Substitutions in an antibody against a Nitrospira HEAT repeat protein

The target is a HEAT repeat domain-containing protein from an unclassified Nitrospira, possibly just one domain of it. Its site is a helical surface mixing aromatic, charged and polar side chains.

Target sequence: MVLPLLAKLQDSKTDWIVLTEVAWALGKIPDKRSIQPLYDLDKKLQAIRDPDSAMLKRLKEAVFWAIKQCDTWDQFR

Starting antibody Fv: VH: EVQLQESGPSLVKPSQTLSLTCSVTGDSSKGLSMSWIRKFPGNKLEYMGYITRRERTLYHPSLKSRISITRDTSKNQYYLQLNSVTTEDTATYYCASGGAFVWGAGTTVTVSS VL: DIVLTQSPATLSVTPGDSVSLSCRASQSVFFFLHWYQQKSHESPRLLIKYESERASGIPSRFSGSGSGTDFTLSINSVETEDFGMYFCQQDSPVTLTFGGGTKLEIK

Co-folded model of the target and the binder:
Amino acid sequence: MVLPLLAKLQDSKTDWIVLTEVAWALGKIPDKRSIQPLYDLDKKLQAIRDPDSAMLKRLKEAVFWAIKQCDTWDQFR
Amino acid sequence: EVQLQESGPSLVKPSQTLSLTCSVTGDSSKGLSMSWIRKFPGNKLEYMGYITRRERTLYHPSLKSRISITRDTSKNQYYLQLNSVTTEDTATYYCASGGAFVWGAGTTVTVSS
Amino acid sequence: DIVLTQSPATLSVTPGDSVSLSCRASQSVFFFLHWYQQKSHESPRLLIKYESERASGIPSRFSGSGSGTDFTLSINSVETEDFGMYFCQQDSPVTLTFGGGTKLEIK
Repeated sequence: MVLPLLAKLQDSKTDWIVLTEVAWALGKIPDKRSIQPLYDLDKKLQAIRDPDSAMLKRLKEAVFWAIKQCDTWDQFR
Repeated sequence: EVQLQESGPSLVKPSQTLSLTCSVTGDSSKGLSMSWIRKFPGNKLEYMGYITRRERTLYHPSLKSRISITRDTSKNQYYLQLNSVTTEDTATYYCASGGAFVWGAGTTVTVSS
Repeated sequence: DIVLTQSPATLSVTPGDSVSLSCRASQSVFFFLHWYQQKSHESPRLLIKYESERASGIPSRFSGSGSGTDFTLSINSVETEDFGMYFCQQDSPVTLTFGGGTKLEIK
């Protein structure tokens, strides 16, 4: 279900490992409702200054991937 | 329907910058996602980079040091710059939306002295 | 990264034959595998999206199937307009990748 995943994605207490798994899950279930929350998270992540963090890199990649899947689904469904 | 058309030079000298434009027509919404993809002689396709509907970019790691993808929403145009080209950059270049679901017509670029 | 291996490289057939084209991924891509056709002097055209969903306007003789790493494009009763290149494509977190292609040619 997309809505429980979005609740987790938007919860400020969710750690980066869980956020990464949530982002992957959202990309596998493309949905229009995920688009804005994923972009909001992407914006927050881009403001973090930690270029050498492997955990942050993986999270950024998962979020970007999920955005791609949801954008494509929304455009071509 | 959305239509994509690439434009730019057909011949570029080594060490120069390749600049291409992708123009969008056909009643599209503003802000499409867009990929740049190239086809080498011998039919190998290479994904070069992607720009989201909100201008976040991701580039193929092998090109990251010399590629730039941008857009101008008011003109419905997307741009590719590839710096310091070599003959190995000779290819047909395409823009494509939705990752690769809709393709432009393609423009052939030869890199030669 | 994820490598897509297409086989055979070339497939020579007579119109009316039924054929299967293979695409194997080096790791699971789930159902995020798409198929494209490119005829001489044309842009690639989307045939199948998300493993098995035909794109708009694609004849029913084209079908796709797969299992996360092994994918097949099937063409029932090949027609003369079907000759050309066929590519599979997947999305990865960092980049999209394409297979090397299968050339479908007249025998």

Every structure and outcome here is computed, and none has been measured. H: and L: mark the antibody's heavy and light chains, unprefixed residues belong to the target, and numbering is sequential along each chain.

Initially, CDR-H2 lies across Y39, D42, F64 and D71, CDR-H1 and CDR-H3 cover T72, Q75 and F76, and the light chain meets W24, K28, E61, W65 and Q69. Each variant is compared with the parent sequence, meaning the best design so far.

With H:R56->Q and H:F101->K, the binder is predicted to hold the target far less firmly. Glutamine reduces the salt bridge with D42 to a hydrogen bond and trades Q46 and F64 for Y39. Lysine keeps the phenylalanine's contact with F76 but loses T72. Either the lost charge pair or the lost ring could be responsible.

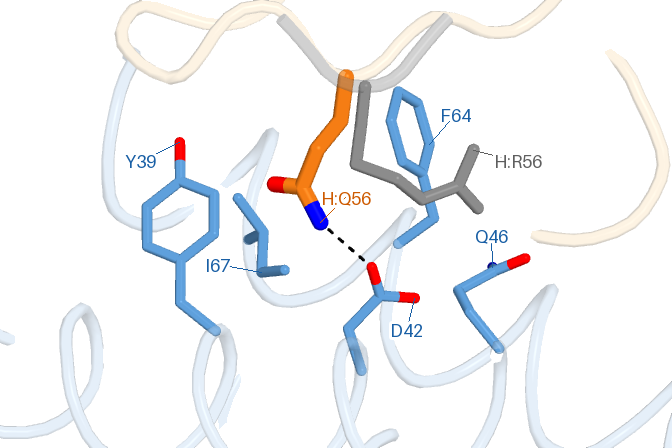
H:R56->Q is shown with the old side chain gray, the new one orange, and target residues including Y39, D42 and F64 blue. The close-ups each come from a single predicted structure, whose polar contacts are dashed; only those that persist from model to model count as bonds in the text.

The variant with H:R53->H and H:G99->K is expected to engage the target far less strongly than the parent sequence. Arginine pairs with both D71 and D74, whereas the shorter, mostly neutral histidine hydrogen-bonds to D71 and leans on Y39. The lysine reaches Q69 and T72, apparently without compensating.

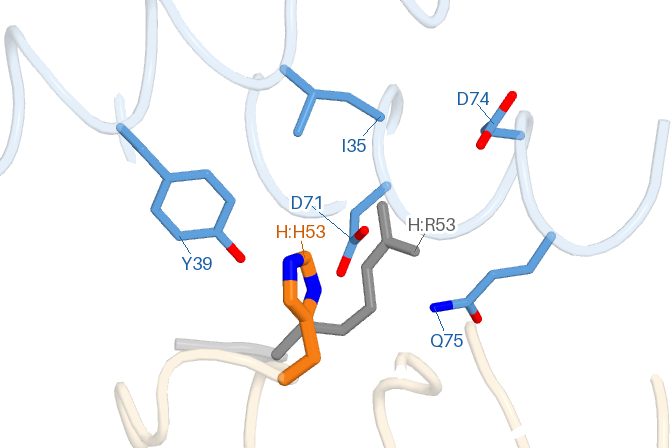
H:R53->H is shown beside target Y39, D71 and D74.

The pair H:R56->K and H:L58->Y is predicted to be affinity-lowering. Lysine preserves the D42 salt bridge and both new residues touch F64, but the Q46 contact disappears. Charge alone may not replace arginine's reach, or tyrosine may fit less well than leucine.

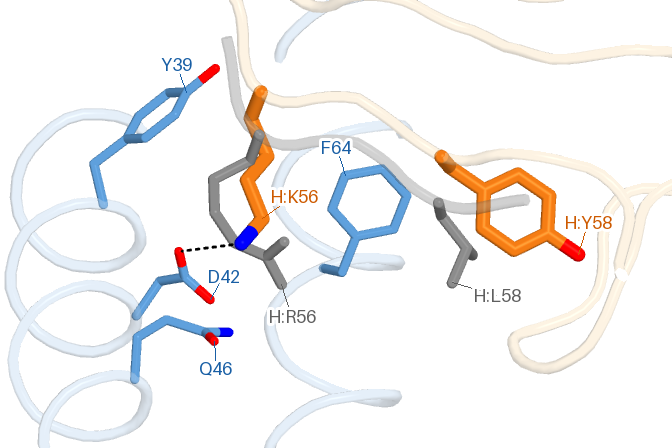
H:R56->K and H:L58->Y are shown with target D42, Q46 and F64.

When H:T52->L is introduced, modelled binding is essentially unchanged, and the parent sequence stays. Leucine leaves Y39, keeps F64 and adds I67 and K68. Elsewhere, L:D91 gains a salt bridge with K68 while H:S33 and L:S92 lose hydrogen bonds, so gains and losses may cancel.

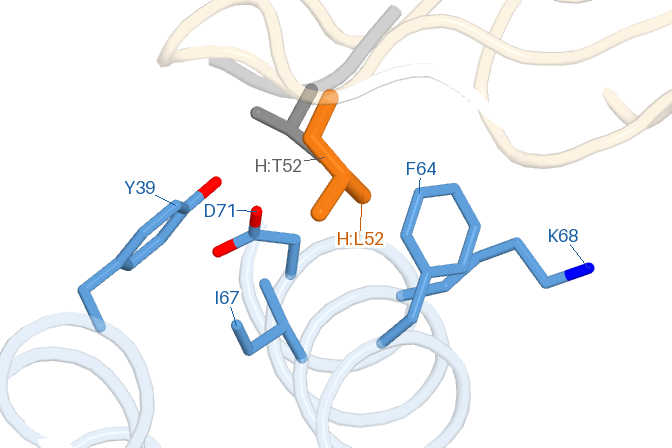
H:T52->L is shown among target Y39, F64, I67 and K68.

The variant with L:D91->R and L:S92->L is judged far worse in predicted binding. The original residues hydrogen-bond to Q69 and, through backbone, to K68. The variant cannot be placed reliably on the target, so its contacts are unknown. Repulsion between arginine and K68 is only a possibility.

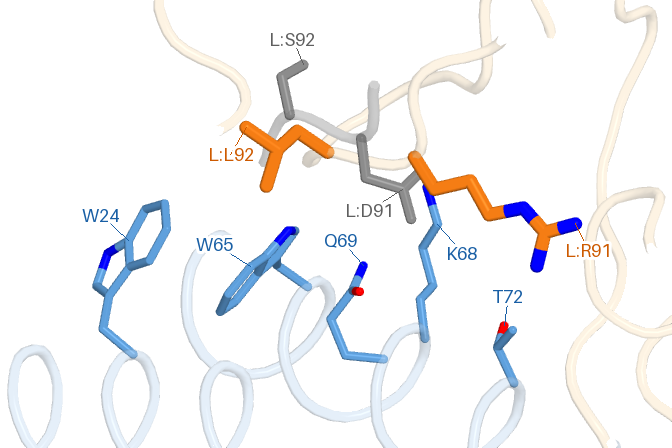
L:D91->R and L:S92->L are shown with target W65, K68 and Q69.

With H:R53->K and H:G99->Y, the binder is expected to hold the target less firmly. Lysine still pairs with D74 and touches D71, but no longer forms a salt bridge there. Arginine's broad charged group probably spans the two acids better, although the tyrosine, newly against K68, could also contribute.

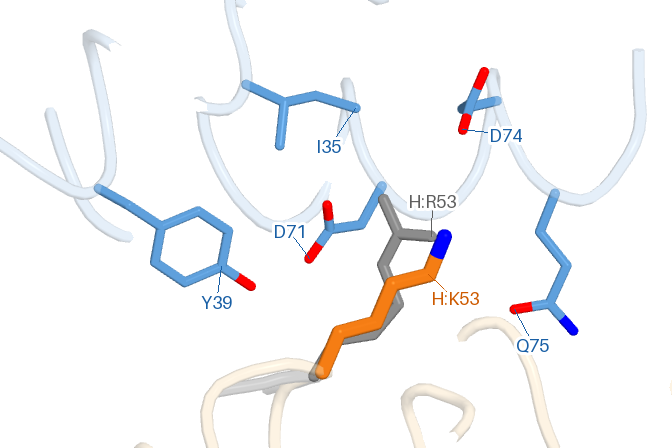
H:R53->K is shown near target D71, D74 and Q75.

The variant with L:F31->R and L:F32->Y is predicted to engage the target more strongly and becomes the parent sequence. Position L:31 only grazes K28 before and after, while tyrosine keeps W65 and Q69 and releases K28. Nearby, L:D91 gains a salt bridge with K68 and L:V94 meets E61, so the benefit may come indirectly from how CDR-L3 settles.

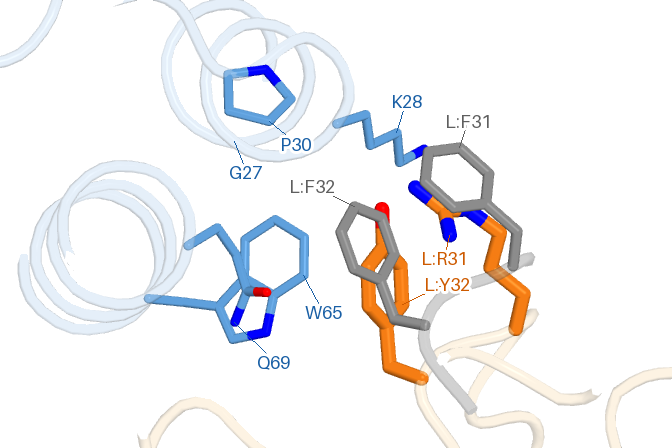
L:F31->R and L:F32->Y are shown with target K28, W65 and Q69.

The pair H:S33->F and H:T52->L is computed to be affinity-enhancing and is carried forward. Serine, by now only brushing Q75, gives way to a ring lying against K68 and T72, with a backbone hydrogen bond to Q75. Leucine trades Y39 for K68. Since leucine alone is neutral in the earlier parent sequence, the gain plausibly comes from phenylalanine or from both covering the hydrocarbon stem of K68.

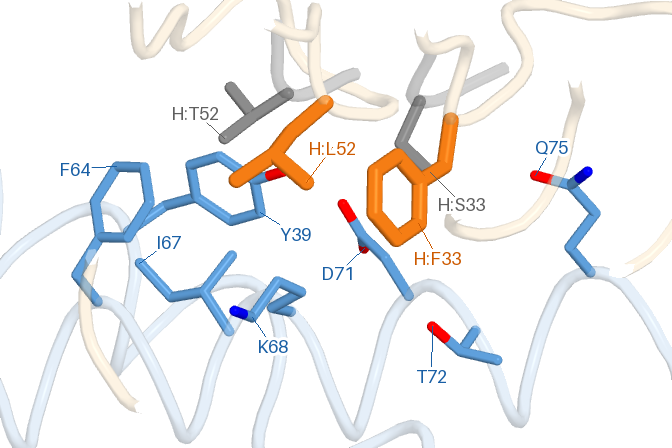
H:S33->F and H:T52->L are shown with target F64, K68, T72 and Q75.

When H:R54->I and L:L96->P are introduced, predicted binding is weakened. Isoleucine gives up arginine's hydrogen bonds to Q36 and Y39 and rests against Y39, D42 and I67. Position L:96 hardly reaches K68 in either form, but proline could reshape CDR-L3, where L:V94 loses E61.

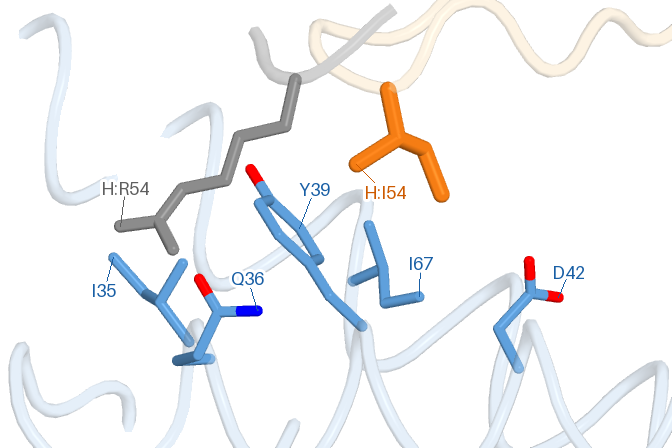
H:R54->I is shown with target Q36, Y39, D42 and I67.

For H:T57->P with L:D91->P, computed binding is judged far worse. H:T57 has little contact to lose, but the aspartate forms a salt bridge with K68 and hydrogen bonds with W65 and Q69, none of which proline retains. That loss is the likelier cause, though a proline might also distort CDR-H2.

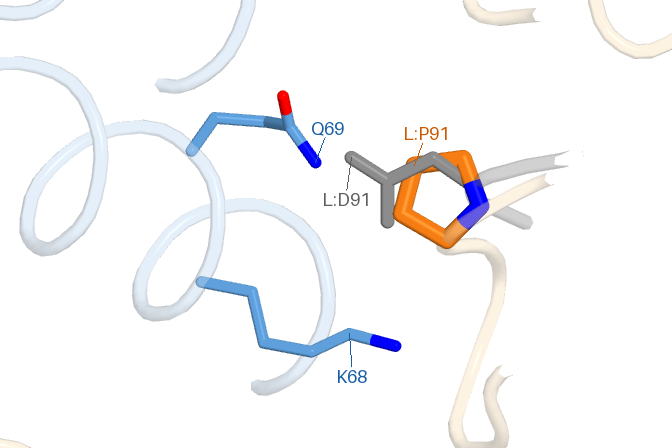
L:D91->P is shown beside target K68 and Q69.

With H:L32->S and L:P93->H, the binder is predicted to hold the target about as firmly, and neither substitution is kept. Serine largely withdraws from Q75, and histidine gives up proline's fit against W24 and E61. Those contacts may be dispensable, or offset as L:V94 gains W65.

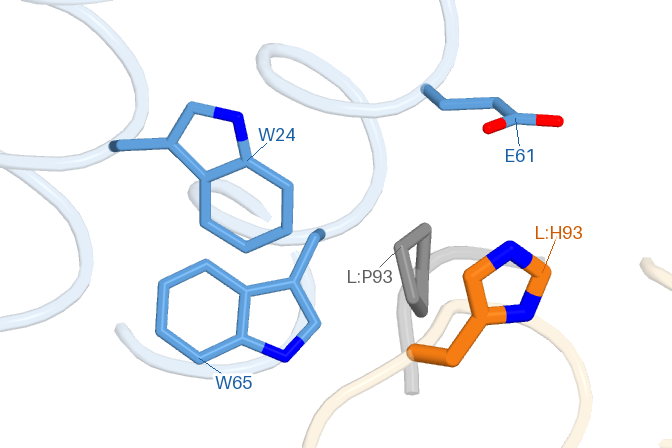
L:P93->H is shown with target W24, E61 and W65.

The H:L52->F variant is expected to engage the target less strongly than the parent sequence. The ring keeps K68 and reaches Y39 and I67, but both this position and H:Y50 lose F64. Phenylalanine seems too bulky to preserve the fit that threonine and leucine allow.

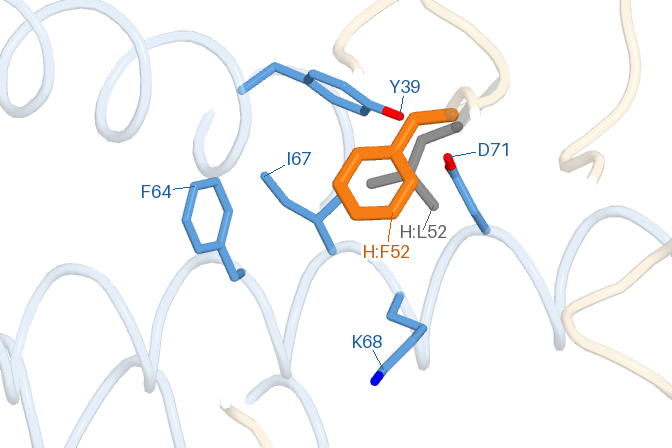
H:L52->F is shown among target Y39, F64, I67 and K68.

The pair H:R54->I and L:P93->F is predicted to be affinity-preserving and is not adopted. Isoleucine again exchanges hydrogen bonds for contact with D42 and I67, while phenylalanine leaves W24 and E61 and only skims W65 and K68. This hints that L:L96->P causes the earlier setback, although phenylalanine could be masking a cost of isoleucine.

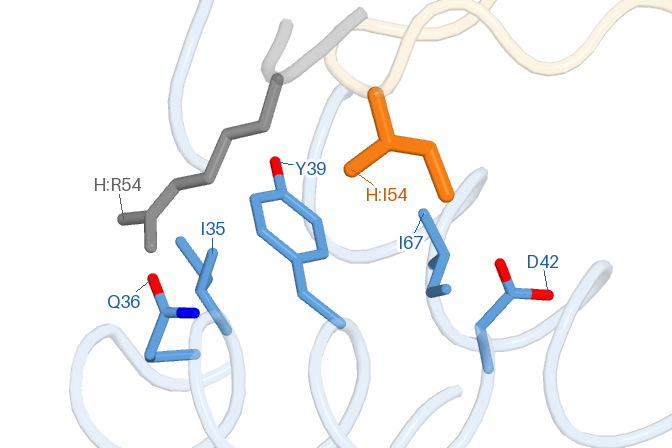
H:R54->I is shown near target I35, Q36, Y39 and I67.

When H:F101->I and L:Y50->R are introduced, modelled binding is greatly weakened. Isoleucine keeps F76 but loses T72, and arginine replaces a tyrosine at the fringe of Q69 and T72. Both new residues reach W73. A flat ring may suit T72 and F76 better than a branched chain, but the arginine's effect cannot be separated.

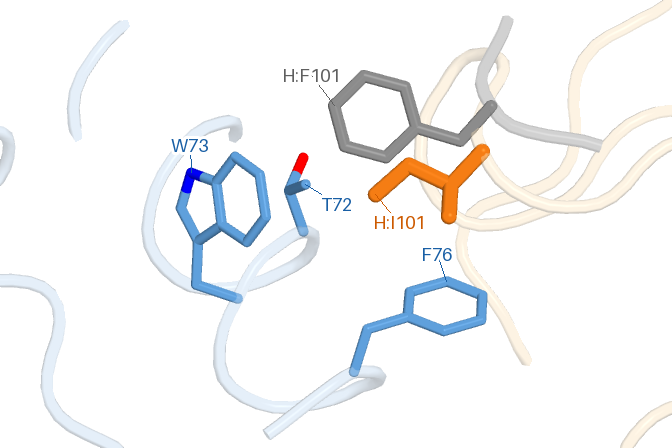
H:F101->I is shown with target T72, W73 and F76.

The L:P93->Q variant is judged better in predicted binding and becomes the parent sequence. Contact with W24 and E61 gives way to a backbone hydrogen bond with K68, and L:V94 gains W65. The histidine and phenylalanine variants also remove proline and gain that W65 contact, so the bond to K68 is the more plausible advantage.

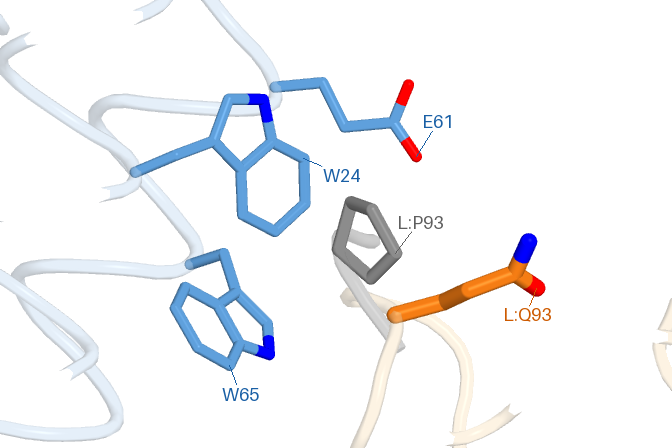
L:P93->Q is shown with target W24, E61 and W65.

With H:R54->K and H:F101->P, the binder is expected to hold the target far less firmly. Lysine reproduces arginine's contacts with Q36 and Y39. Proline loses T72, and neighbouring H:V102 loses F76, which points toward the CDR-H3 substitution as the costly one.

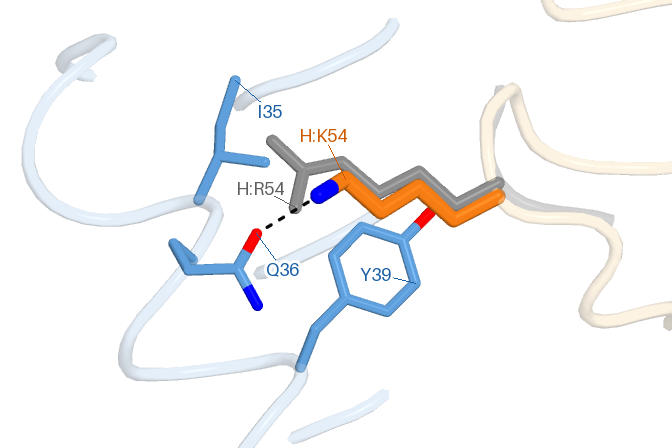
H:R54->K is shown beside target I35, Q36 and Y39.

The pair H:F33->W and H:S97->K is computed to be affinity-lowering. Tryptophan extends onto D71 and Q75 and hydrogen-bonds to T72, while lysine meets Q75 and F76 more closely than serine does. Only the contact of H:R53 with Q75 is lost, so the contacts do not readily explain the result.

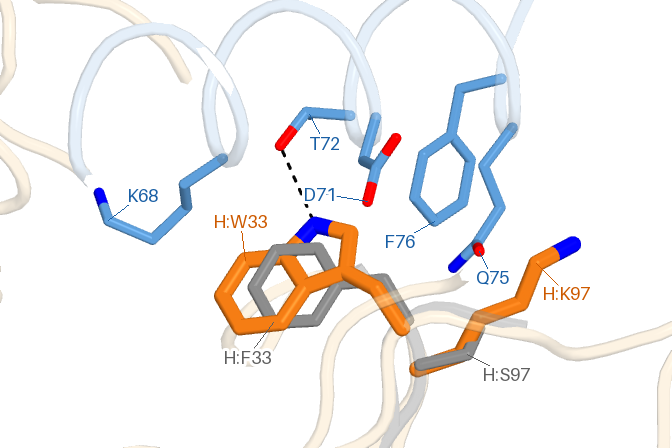
H:F33->W and H:S97->K are shown with target K68, D71, T72, Q75 and F76.

The variant with H:R53->Q and H:G98->Q is predicted to engage the target far less strongly. Neutral H:Q53 loses the D74 salt bridge and the backbone hydrogen bond to D71, while H:Q98 finds no stable partner where glycine skirts Q75 and F76. The acidic patch again appears to favor arginine, though replacing glycine may also strain CDR-H3.

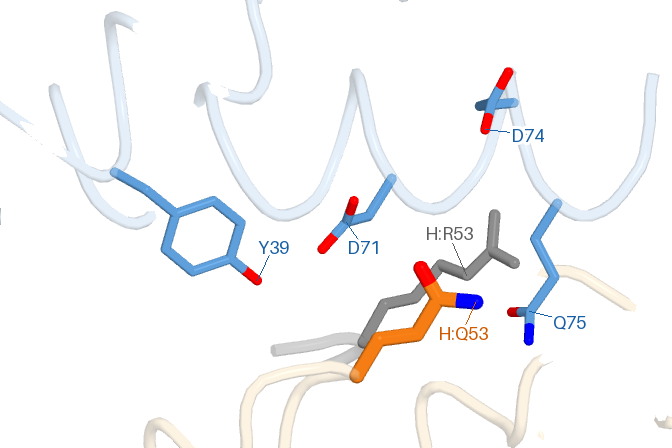
H:R53->Q is shown with target D71, D74 and Q75.

The best design carries H:S33->F, H:T52->L, L:F31->R, L:F32->Y and L:P93->Q. Its predicted binding is far better than the starting antibody's, and its interface is modelled with confidence.

Final sequence: VH: EVQLQESGPSLVKPSQTLSLTCSVTGDSSKGLFMSWIRKFPGNKLEYMGYILRRERTLYHPSLKSRISITRDTSKNQYYLQLNSVTTEDTATYYCASGGAFVWGAGTTVTVSS VL: DIVLTQSPATLSVTPGDSVSLSCRASQSVFRYLHWYQQKSHESPRLLIKYESERASGIPSRFSGSGSGTDFTLSINSVETEDFGMYFCQQDSQVTLTFGGGTKLEIK

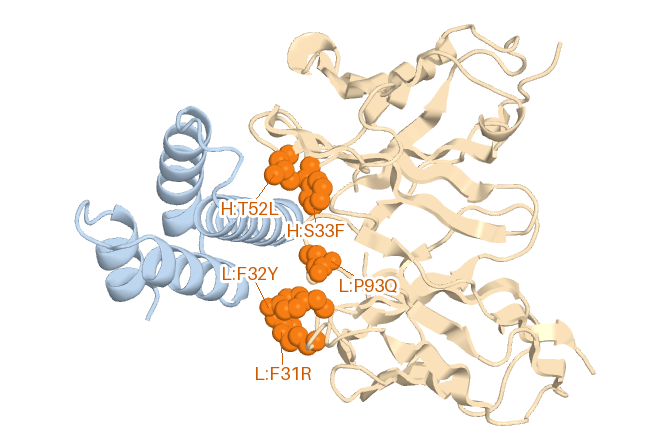
The final complex is shown with the target pale blue, the binder pale orange and the substituted side chains as orange spheres.

The predictions favor a binder that surrounds K68, with an acid at L:91 for its charge, glutamine at L:93 for a backbone hydrogen bond, and phenylalanine at H:33 with leucine at H:52 for nonpolar cover. They favor arginine at H:53 facing D71 and D74 and at H:56 facing D42. The target's aromatic residues are best met by hydrophobic surfaces: H:Y50, H:L52 and H:L58 around F64, L:Y32 and L:V94 against W65, and phenylalanine at H:101 across T72 and F76. H:32 and H:54 appear more tolerant.

The predictions disfavor phenylalanine at H:52 and, on the evidence of paired substitutions, replacing H:R53, H:R56, H:F101 or L:D91, enlarging the small residues at H:97 to H:99, or adding prolines to the binding loops. Extra contacts alone do not ensure stronger predicted binding at this site.